# Minibinder design against a methylated-DNA-[protein]-cysteine S-methyltransferase DNA binding domain-containing protein

The target was a methylated-DNA-[protein]-cysteine S-methyltransferase DNA binding domain-containing protein.

Target sequence: MKKSGPPGTYEIIWETVRLIPRGRVASYGQVAVEAGLPGQARLVGYALHALPPSSGVPWHRVINSQGKISLPPGSPAYSRQRLLLQREGIVLEDGKIDMKRYGWLRKMHIR

Starting minibinder sequence: SIEERIEEFERMLEEMSEEEVLEELARRAKEKYGDNPEIMEWVEDLIKNDDLDETLFILFFFLQ

Backbone model:
């Protein structure tokens, strides 16, 4: 890891994102909580920007706290993330994801 | 480089309050994209977000 953030922290975040099930999404803040880094949504953002291009980490499942894609509409990256989410059966209505239906919080019930 | 961008953002947060950083990033967005109503609407939606730390990160990294 050659990023300026704490060593190993990016890998912890990446592994946490891998835990988001297909067809579910999580906010940056929720990923931070699940990674053991509450209040560190910013660090989640850094880790996702540091992802290798072919990592296999499902970065498309991470969205903002409003239930929206965190990229400008009309950008190619926005379109790609939207397509990947749609491929998994996640419906966006007026750019917003119903977090009650698609949010990752359901995994916390298992514990 | 992403490291230089992170260092710049961290310096802003050290030197300014979060509200001051929000005002500065909103100013930069208007300066660069003020003639693009789709982007400015997206920016305004972000500013309404209750998670200020998230909003600041998104405004800094996704509008540059």
């Amino acid at each position: 890891m050659k990023k300026s953030g704490p060593p190993g922290t990016y890998e912890i975040i990446w592994e946490t994102v891998r835990l988001i099930p297909r067809g579910r999404v999580a906010s940056y803040g929720q990923v931070a909580v699940e990674a053991g880094l509450p209040g560190q949504a910013r660090l989640v953002g850094y880790a996702l920007h540091a992802l290798p291009p072919s990592s296999g980490v499902p970065w498309h499942r991470v969205i903002n706290s409003q239930g929206k894609i965190s990229l400008p509409p009309g950008s190619p990256a926005y379109s790609r993330q939207r397509l990947l989410l749609q491929r998994e059966g996640i419906v966006l209505e007026d750019g917003k994801i119903d977090m009650k239906r698609y949010g990752w919080l359901r995994k916390m019930h298992i514990r | 480089s992403i490291e230089e961008r992170i260092e710049e953002f961290e310096r802003m947060l050290e030197e300014m309050s979060e509200e001051e950083v929000l005002e500065e990033l909103a100013r930069r967005a208007k300066e660069k994209y003020g003639d693009n109503p789709e982007i400015m609407e997206w920016v305004e939606d972000l500013i309404k977000n209750d998670d200020l730390d998230e909003t600041l990160f998104i405004l800094f990294f996704f509008l540059q």

All structures and effects on binding were computational predictions, and none was measured.

Trial 1. Glu38Lys in the binder was predicted to leave binding about as it was. Glu38, in helix 3, had rested against target Pro73, whereas the lysine only grazed that ring. Neither the charge nor this contact appeared to matter much, and the starting design remained the baseline.

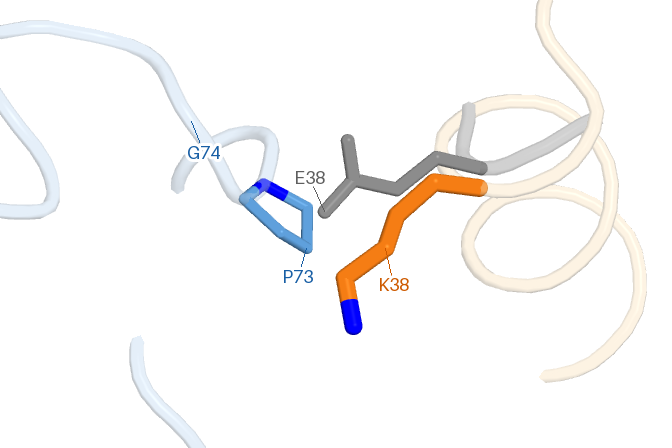
Glu38Lys beside target Pro73 and Gly74, with the old side chain in gray, the new one in orange and target residues in blue. Each close-up shows one of several predicted models, with close polar atoms joined by dashes; the discussion ignores those that don't recur across predictions.

Trial 2. Against the baseline, the Trp42Leu/Glu54Thr variant lost on predicted affinity. In helix 3, leucine still touched target Pro72 and Pro73 but gave up tryptophan's packing and backbone hydrogen bond with target Leu71. In helix 4, Glu54 had lain against target Tyr28, Asn64 and Ser65 and hydrogen-bonded to the serine, while the shorter threonine hardly reached the surface. A new hydrogen bond from binder Asp50 to target Ser65 evidently did not compensate. Either mutation could have caused the loss, and neither was kept.

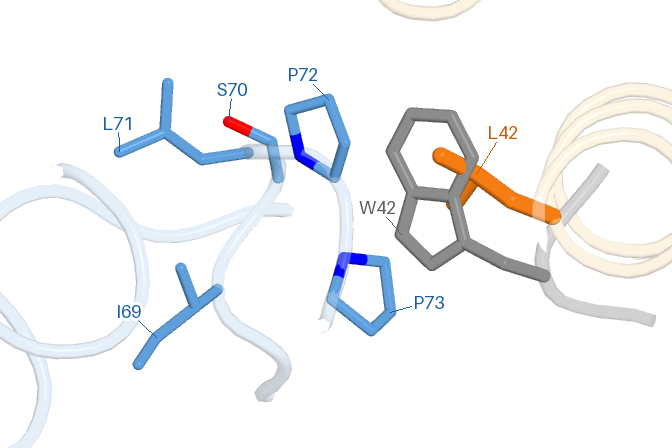
Trp42Leu with the target stretch from Ile69 to Pro73.

Trial 3. For the binder carrying Phe9Val/Glu10His, modelled association was disfavored relative to the baseline. In helix 1, Phe9 had packed against target Arg42 and Tyr46, while Glu10 had formed a salt bridge with that arginine and both hydrogen-bonded to and leaned on the tyrosine. The variant could not be placed reliably, so its contacts were unknown. Losing the carboxylate was a plausible cause, but the mutations were not separated here, and both were dropped.

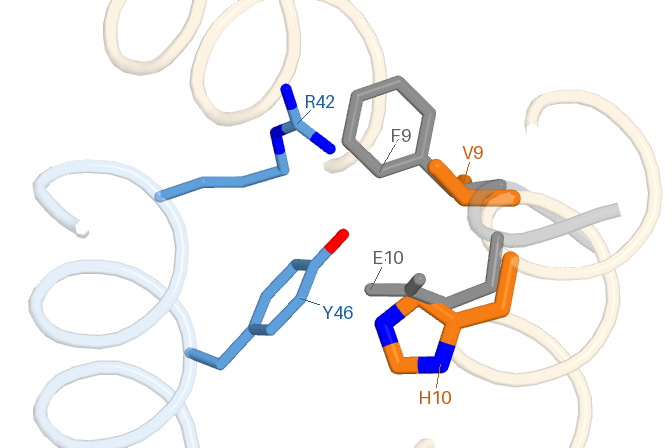
Phe9Val/Glu10His with target Arg42 and Tyr46.

Trial 4. The Glu10Tyr variant was expected to bind more weakly than the baseline. Its position on the target was also uncertain, leaving no new contacts to interpret. A neutral tyrosine could not reproduce the salt bridge to target Arg42, and its ring may have fitted poorly beside target Tyr46. Replacing binder Glu10 alone was thus enough to unsettle the prediction, and glutamate stayed.

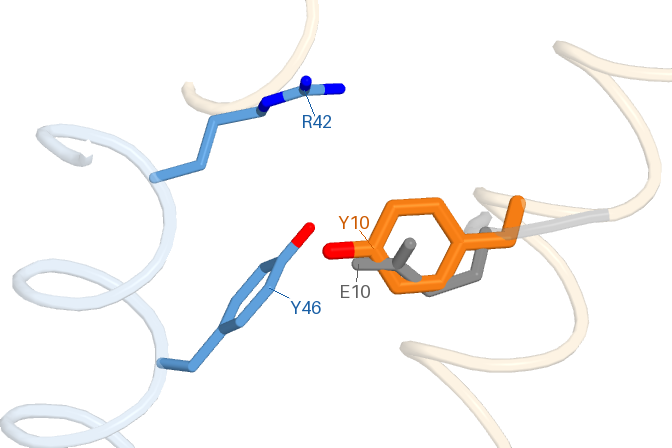
Glu10Tyr with target Arg42 and Tyr46.

Trial 5. According to the structural model, Ile58Arg decreased binding. This helix 4 position retained its contact with target Ser70 and gained a hydrogen bond to target Tyr28, while binder Phe62 shifted from target Leu71 to Pro72. The cost of confining a long, charged side chain at the interface may have outweighed the new bond. Isoleucine was retained.

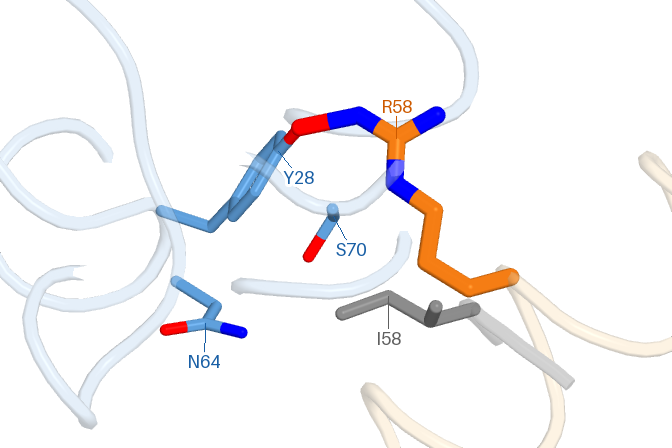
Ile58Arg with target Tyr28, Asn64 and Ser70.

Trial 6. Adding Phe9Leu to the binder was predicted to make binding much tighter. Leucine sat against target Arg42 and Tyr46, just as phenylalanine had. Elsewhere, binder Asp53 gained a hydrogen bond to the backbone of target Ala41, and binder Phe62 traded target Leu71 for Pro72. The smaller hydrophobic side chain may have let helix 1 settle better, although the contacts did not clearly explain so large a gain. This variant became the baseline.

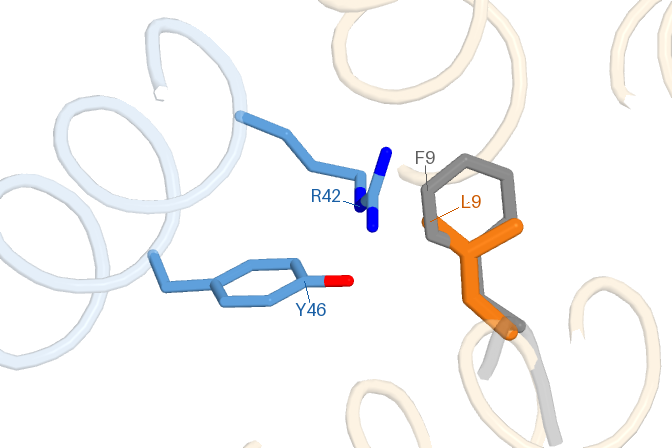
Phe9Leu with target Arg42 and Tyr46.

Trial 7. Glu10Asn in the binder weakened predicted binding. Asparagine preserved the hydrogen bond to target Tyr46 but lost both the packing against that ring and the salt bridge to target Arg42. A hydrogen bond alone seemed unable to replace glutamate's charge and reach, so the baseline stood.

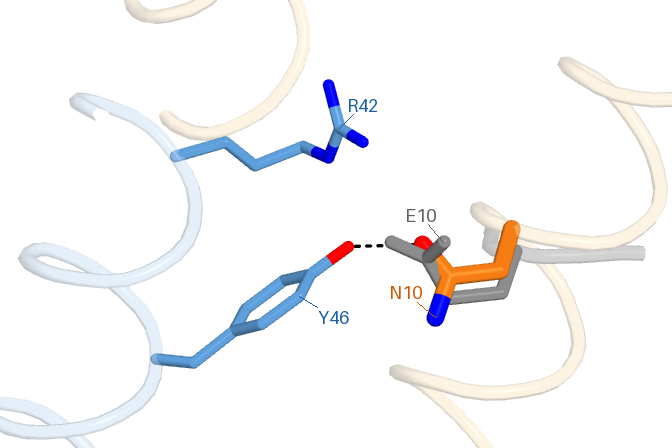
Glu10Asn with target Arg42 and Tyr46.

Trial 8. The Lys48Arg variant roughly tied with the baseline on computed affinity. Lysine at this helix 3 position had only brushed target Gln66, and arginine did the same. The result was consistent with a charge-preserving exchange at the edge of the interface, and the mutation was not carried forward.

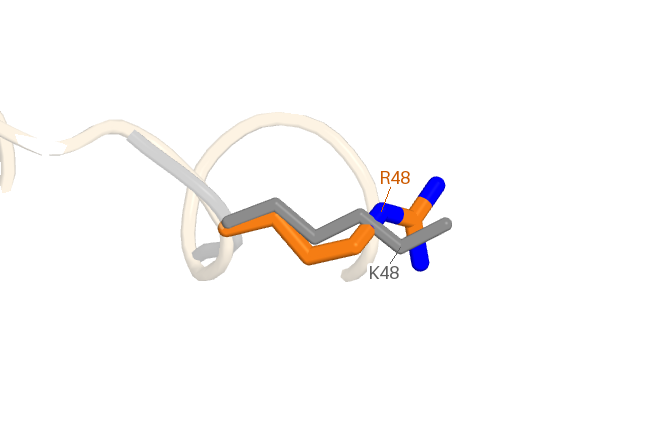
Lys48Arg, with no target residue near enough to be drawn.

Trial 9. With Leu13Glu, modelled association was strongly disfavored relative to the baseline. Leu13, in helix 1, had packed against target Arg42, and the new glutamate formed a salt bridge with it instead. However, binder Glu10 lost its own bridge to that arginine and its hydrogen bond to target Tyr46, and binder Leu9 came away from the tyrosine. The added carboxylate probably competed for the arginine, disrupting a more valuable arrangement. Leucine stayed.

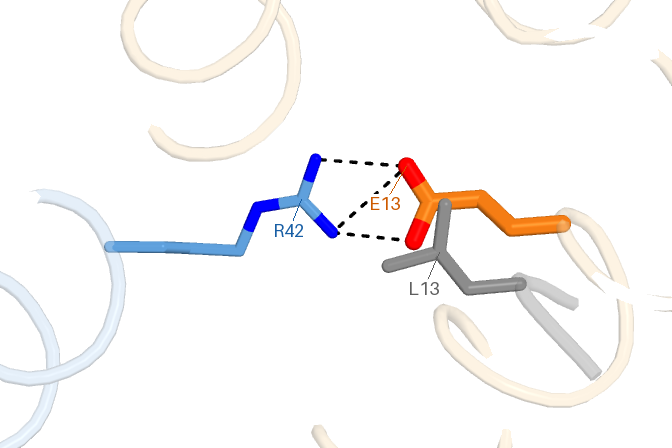
Leu13Glu with target Arg42.

Trial 10. Compared with the baseline, the Glu10Asp variant was expected to bind less tightly. Aspartate kept the salt bridge to target Arg42 and the hydrogen bond to target Tyr46 but no longer lay against the tyrosine. Contacts gained by binder Glu38 with target Pro73, and by binder Phe62 with target Ser70 and Leu71, did not make up the difference. Glutamate's extra methylene therefore appeared to matter even with the charge preserved, and the mutation was dropped.

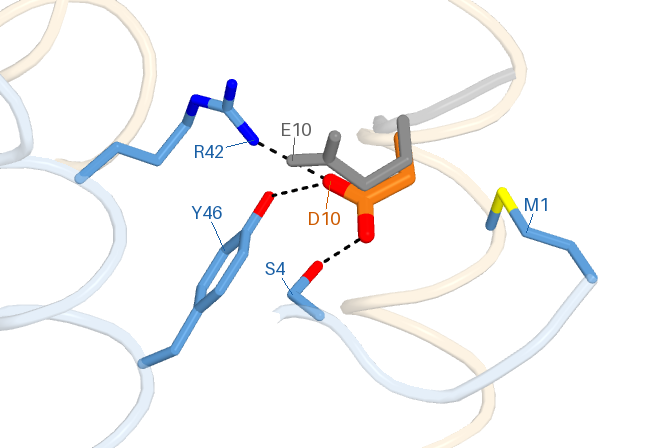
Glu10Asp with target Met1, Ser4, Arg42 and Tyr46.

Trial 11. In the structural model, Glu10Trp decreased binding sharply. No dependable arrangement of the complex emerged, so the tryptophan's contacts could not be read. The bulky, uncharged indole presumably could neither pair with target Arg42 as glutamate had nor fit its place beside target Tyr46. The baseline was unchanged.

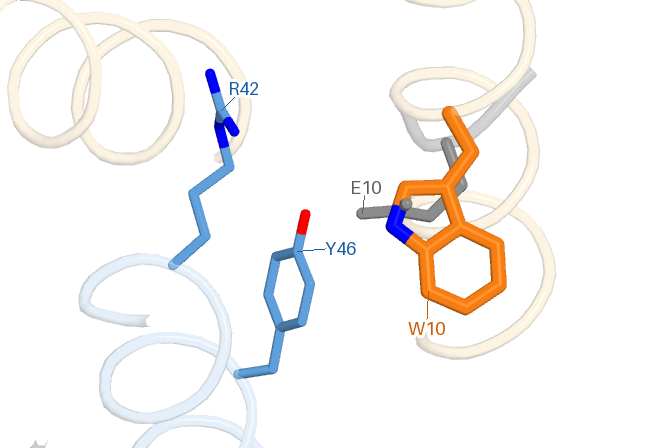
Glu10Trp with target Arg42 and Tyr46.

Trial 12. Introducing Phe61His was predicted to make binding weaker. Phe61, in helix 4, had spanned target Tyr46 and His49, whereas histidine touched only the tyrosine. The smaller, more polar ring seemed to cover this aromatic patch less well, and phenylalanine was kept.

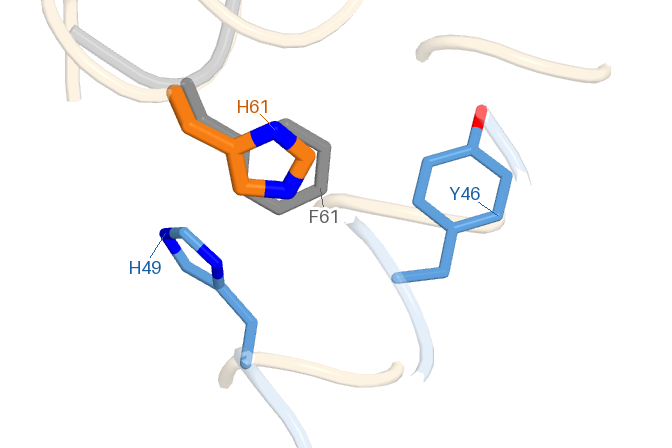
Phe61His with target Tyr46 and His49.

Trial 13. Asp53Glu in the binder left predicted binding essentially unchanged. The longer acid in helix 4 maintained the salt bridge and packing with target Arg42 but lost the hydrogen bonds to the backbone of target Ala41 and Arg42. Binder Leu9 also lost contact with that arginine, and binder Phe57 with target Tyr46. The charge pairing may have counted for more here than the backbone bonds. Asp53 remained in the baseline.

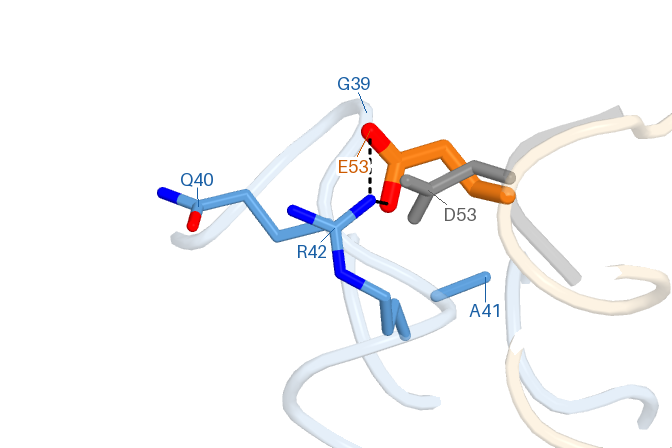
Asp53Glu with target Gly39, Gln40, Ala41 and Arg42.

Trial 14. Against the baseline, the Phe57Met variant won on predicted affinity. Phe57, in helix 4, had touched target Tyr28, Arg42, Gly45, Tyr46 and His49, and methionine kept all but the histidine. Binder Ile2 gained contact with target Ala50 and binder Ile58 with target Tyr28, while binder Leu9 lost contact with target Arg42. A flexible hydrophobic chain may have followed the surface better than a rigid ring, letting other residues approach. Met57 joined Leu9 in the new baseline.

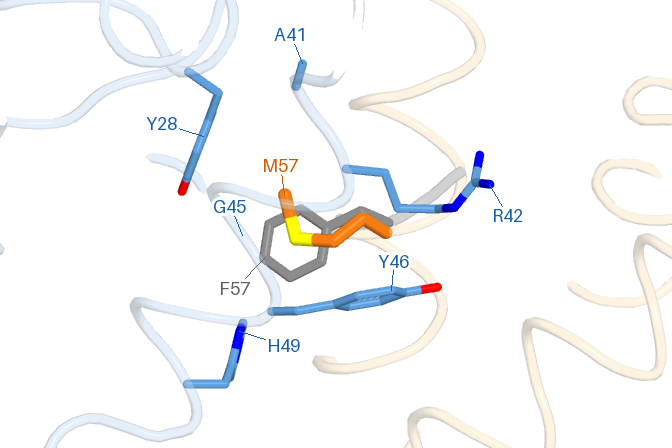
Phe57Met with target Tyr28, Arg42, Gly45, Tyr46 and His49.

Trial 15. For the binder carrying Met57Gly, computed association was less favorable than for the baseline. Methionine's packing across target Tyr28, Arg42, Gly45 and Tyr46 dwindled to a glancing contact with the arginine, although binder Leu9 regained its contact there. Removing the side chain probably left a gap, and glycine may also have destabilized helix 4. Methionine was retained.

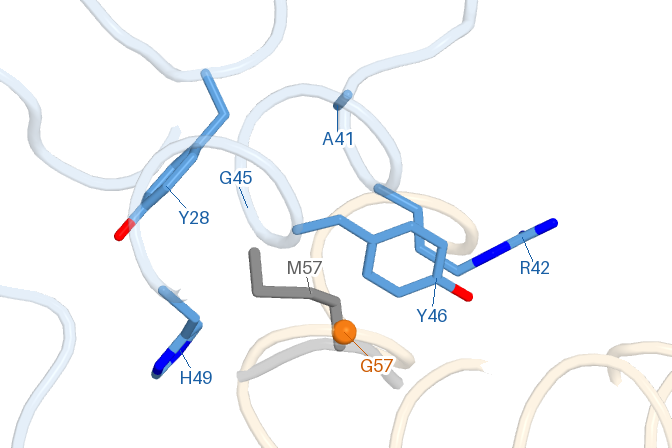
Met57Gly with target Tyr28, Arg42, Gly45, Tyr46 and His49.

Trial 16. The Ile6Gln variant was expected to hold the target more weakly than the baseline did. Glutamine, in helix 1, still packed against target Tyr46 and added hydrogen bonds to target Ser4 and Tyr10, so the contacts alone did not explain the loss. Those bonds may not have repaid the cost of taking an amide out of water, with isoleucine a better partner for the Tyr46 ring. The mutation was set aside.

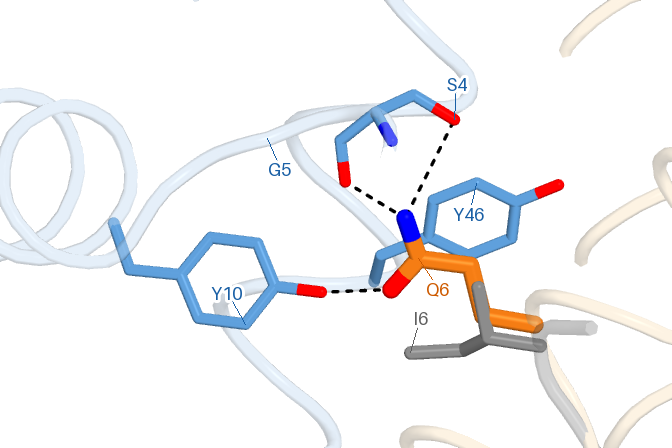
Ile6Gln with target Ser4, Gly5, Tyr10 and Tyr46.

Trial 17. According to the structural model, Phe62Ile left binding largely unaffected. Both side chains reached target Pro72 from helix 4. Binder Glu38, Ile39 and Trp42 gained contacts with target Pro73, Pro72 and Ser70, respectively, while the tryptophan lost its hydrogen bond to the backbone of target Leu71. These changes may have offset one another, and the baseline kept Phe62.

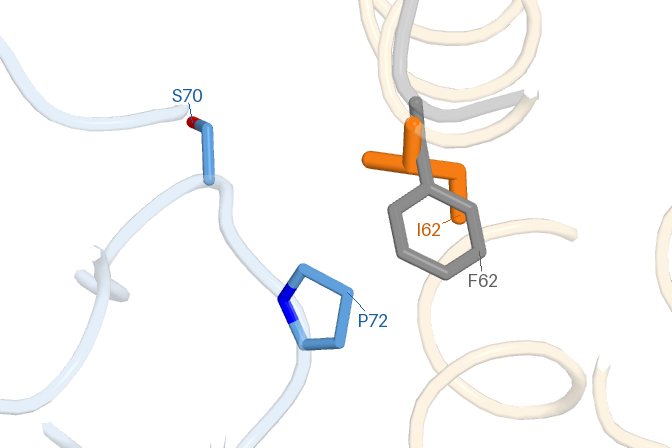
Phe62Ile with target Ser70 and Pro72.

Trial 18. Adding Ile2Leu/Arg5Gln to the binder was predicted to make binding tighter. In helix 1, Leu2 lay against target His49 and Ala50 as isoleucine had, and neither arginine nor glutamine at position 5 made a lasting target contact. The contacts thus offered no explanation. Leucine's shape, or the removal of a positive charge from the partner of a basic target, might have helped, but neither mutation was tested alone. Both were carried forward.

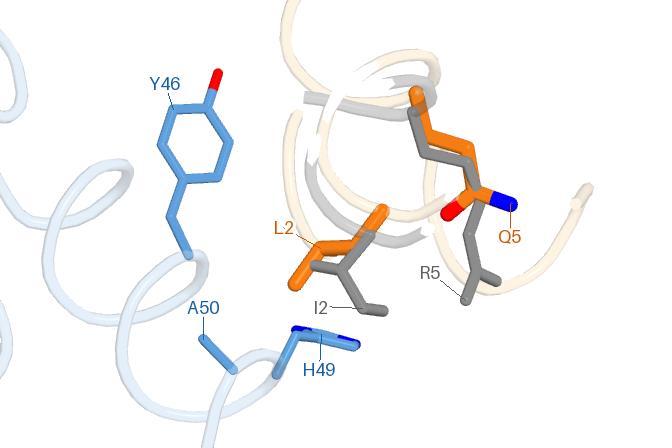
Ile2Leu/Arg5Gln with target Tyr46, His49 and Ala50.

The best design overall carried Ile2Leu/Arg5Gln/Phe9Leu/Phe57Met. It was predicted to bind far better than the starting design, and its interface was modelled with confidence.

Final sequence: SLEEQIEELERMLEEMSEEEVLEELARRAKEKYGDNPEIMEWVEDLIKNDDLDETLMILFFFLQ

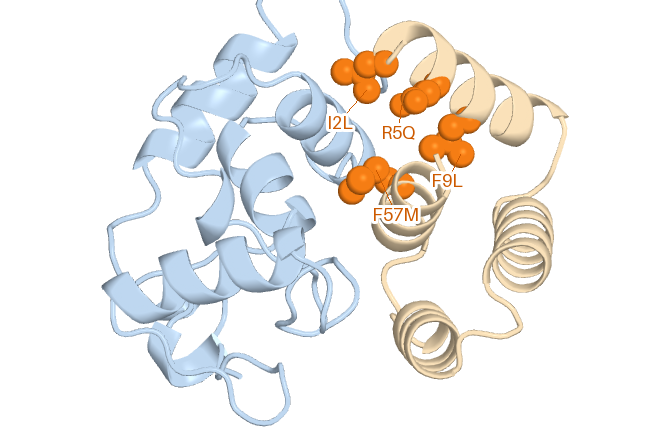
The final complex, with the target in pale blue, the binder in pale orange and the side chains that differ from the start as orange spheres.

The predictions favored a binder that surrounded target Arg42 and Tyr46 with hydrophobic side chains and well-placed acids. On binder helix 1, that meant isoleucine at 6, leucine at 9 and 13, and glutamate at 10, which outperformed every replacement tried, apparently by combining charge, hydrogen bonding and packing. On helix 4, they favored either acid at 53 to pair with target Arg42, methionine at 57 over target Gly45, isoleucine at 58, and phenylalanine at 61 across target Tyr46 and His49. Leucine at 9 and methionine at 57 each did better than phenylalanine, whereas binder Leu2 and Gln5 were supported only as a pair.

Along the target loop from Asn64 to Pro73, the predictions favored keeping binder Trp42 and Glu54, though these were only changed together. Binder Asp45 and Asn49 also made polar contacts there but went untested, while positions 38, 48 and 62 tolerated the substitutions tried. The changes to avoid, by these predictions, were shortening or neutralizing binder Glu10, adding a competing acid at 13, removing the side chain at 57, and placing polar or charged residues at 6, 58 or 61, even where they offered a new hydrogen bond.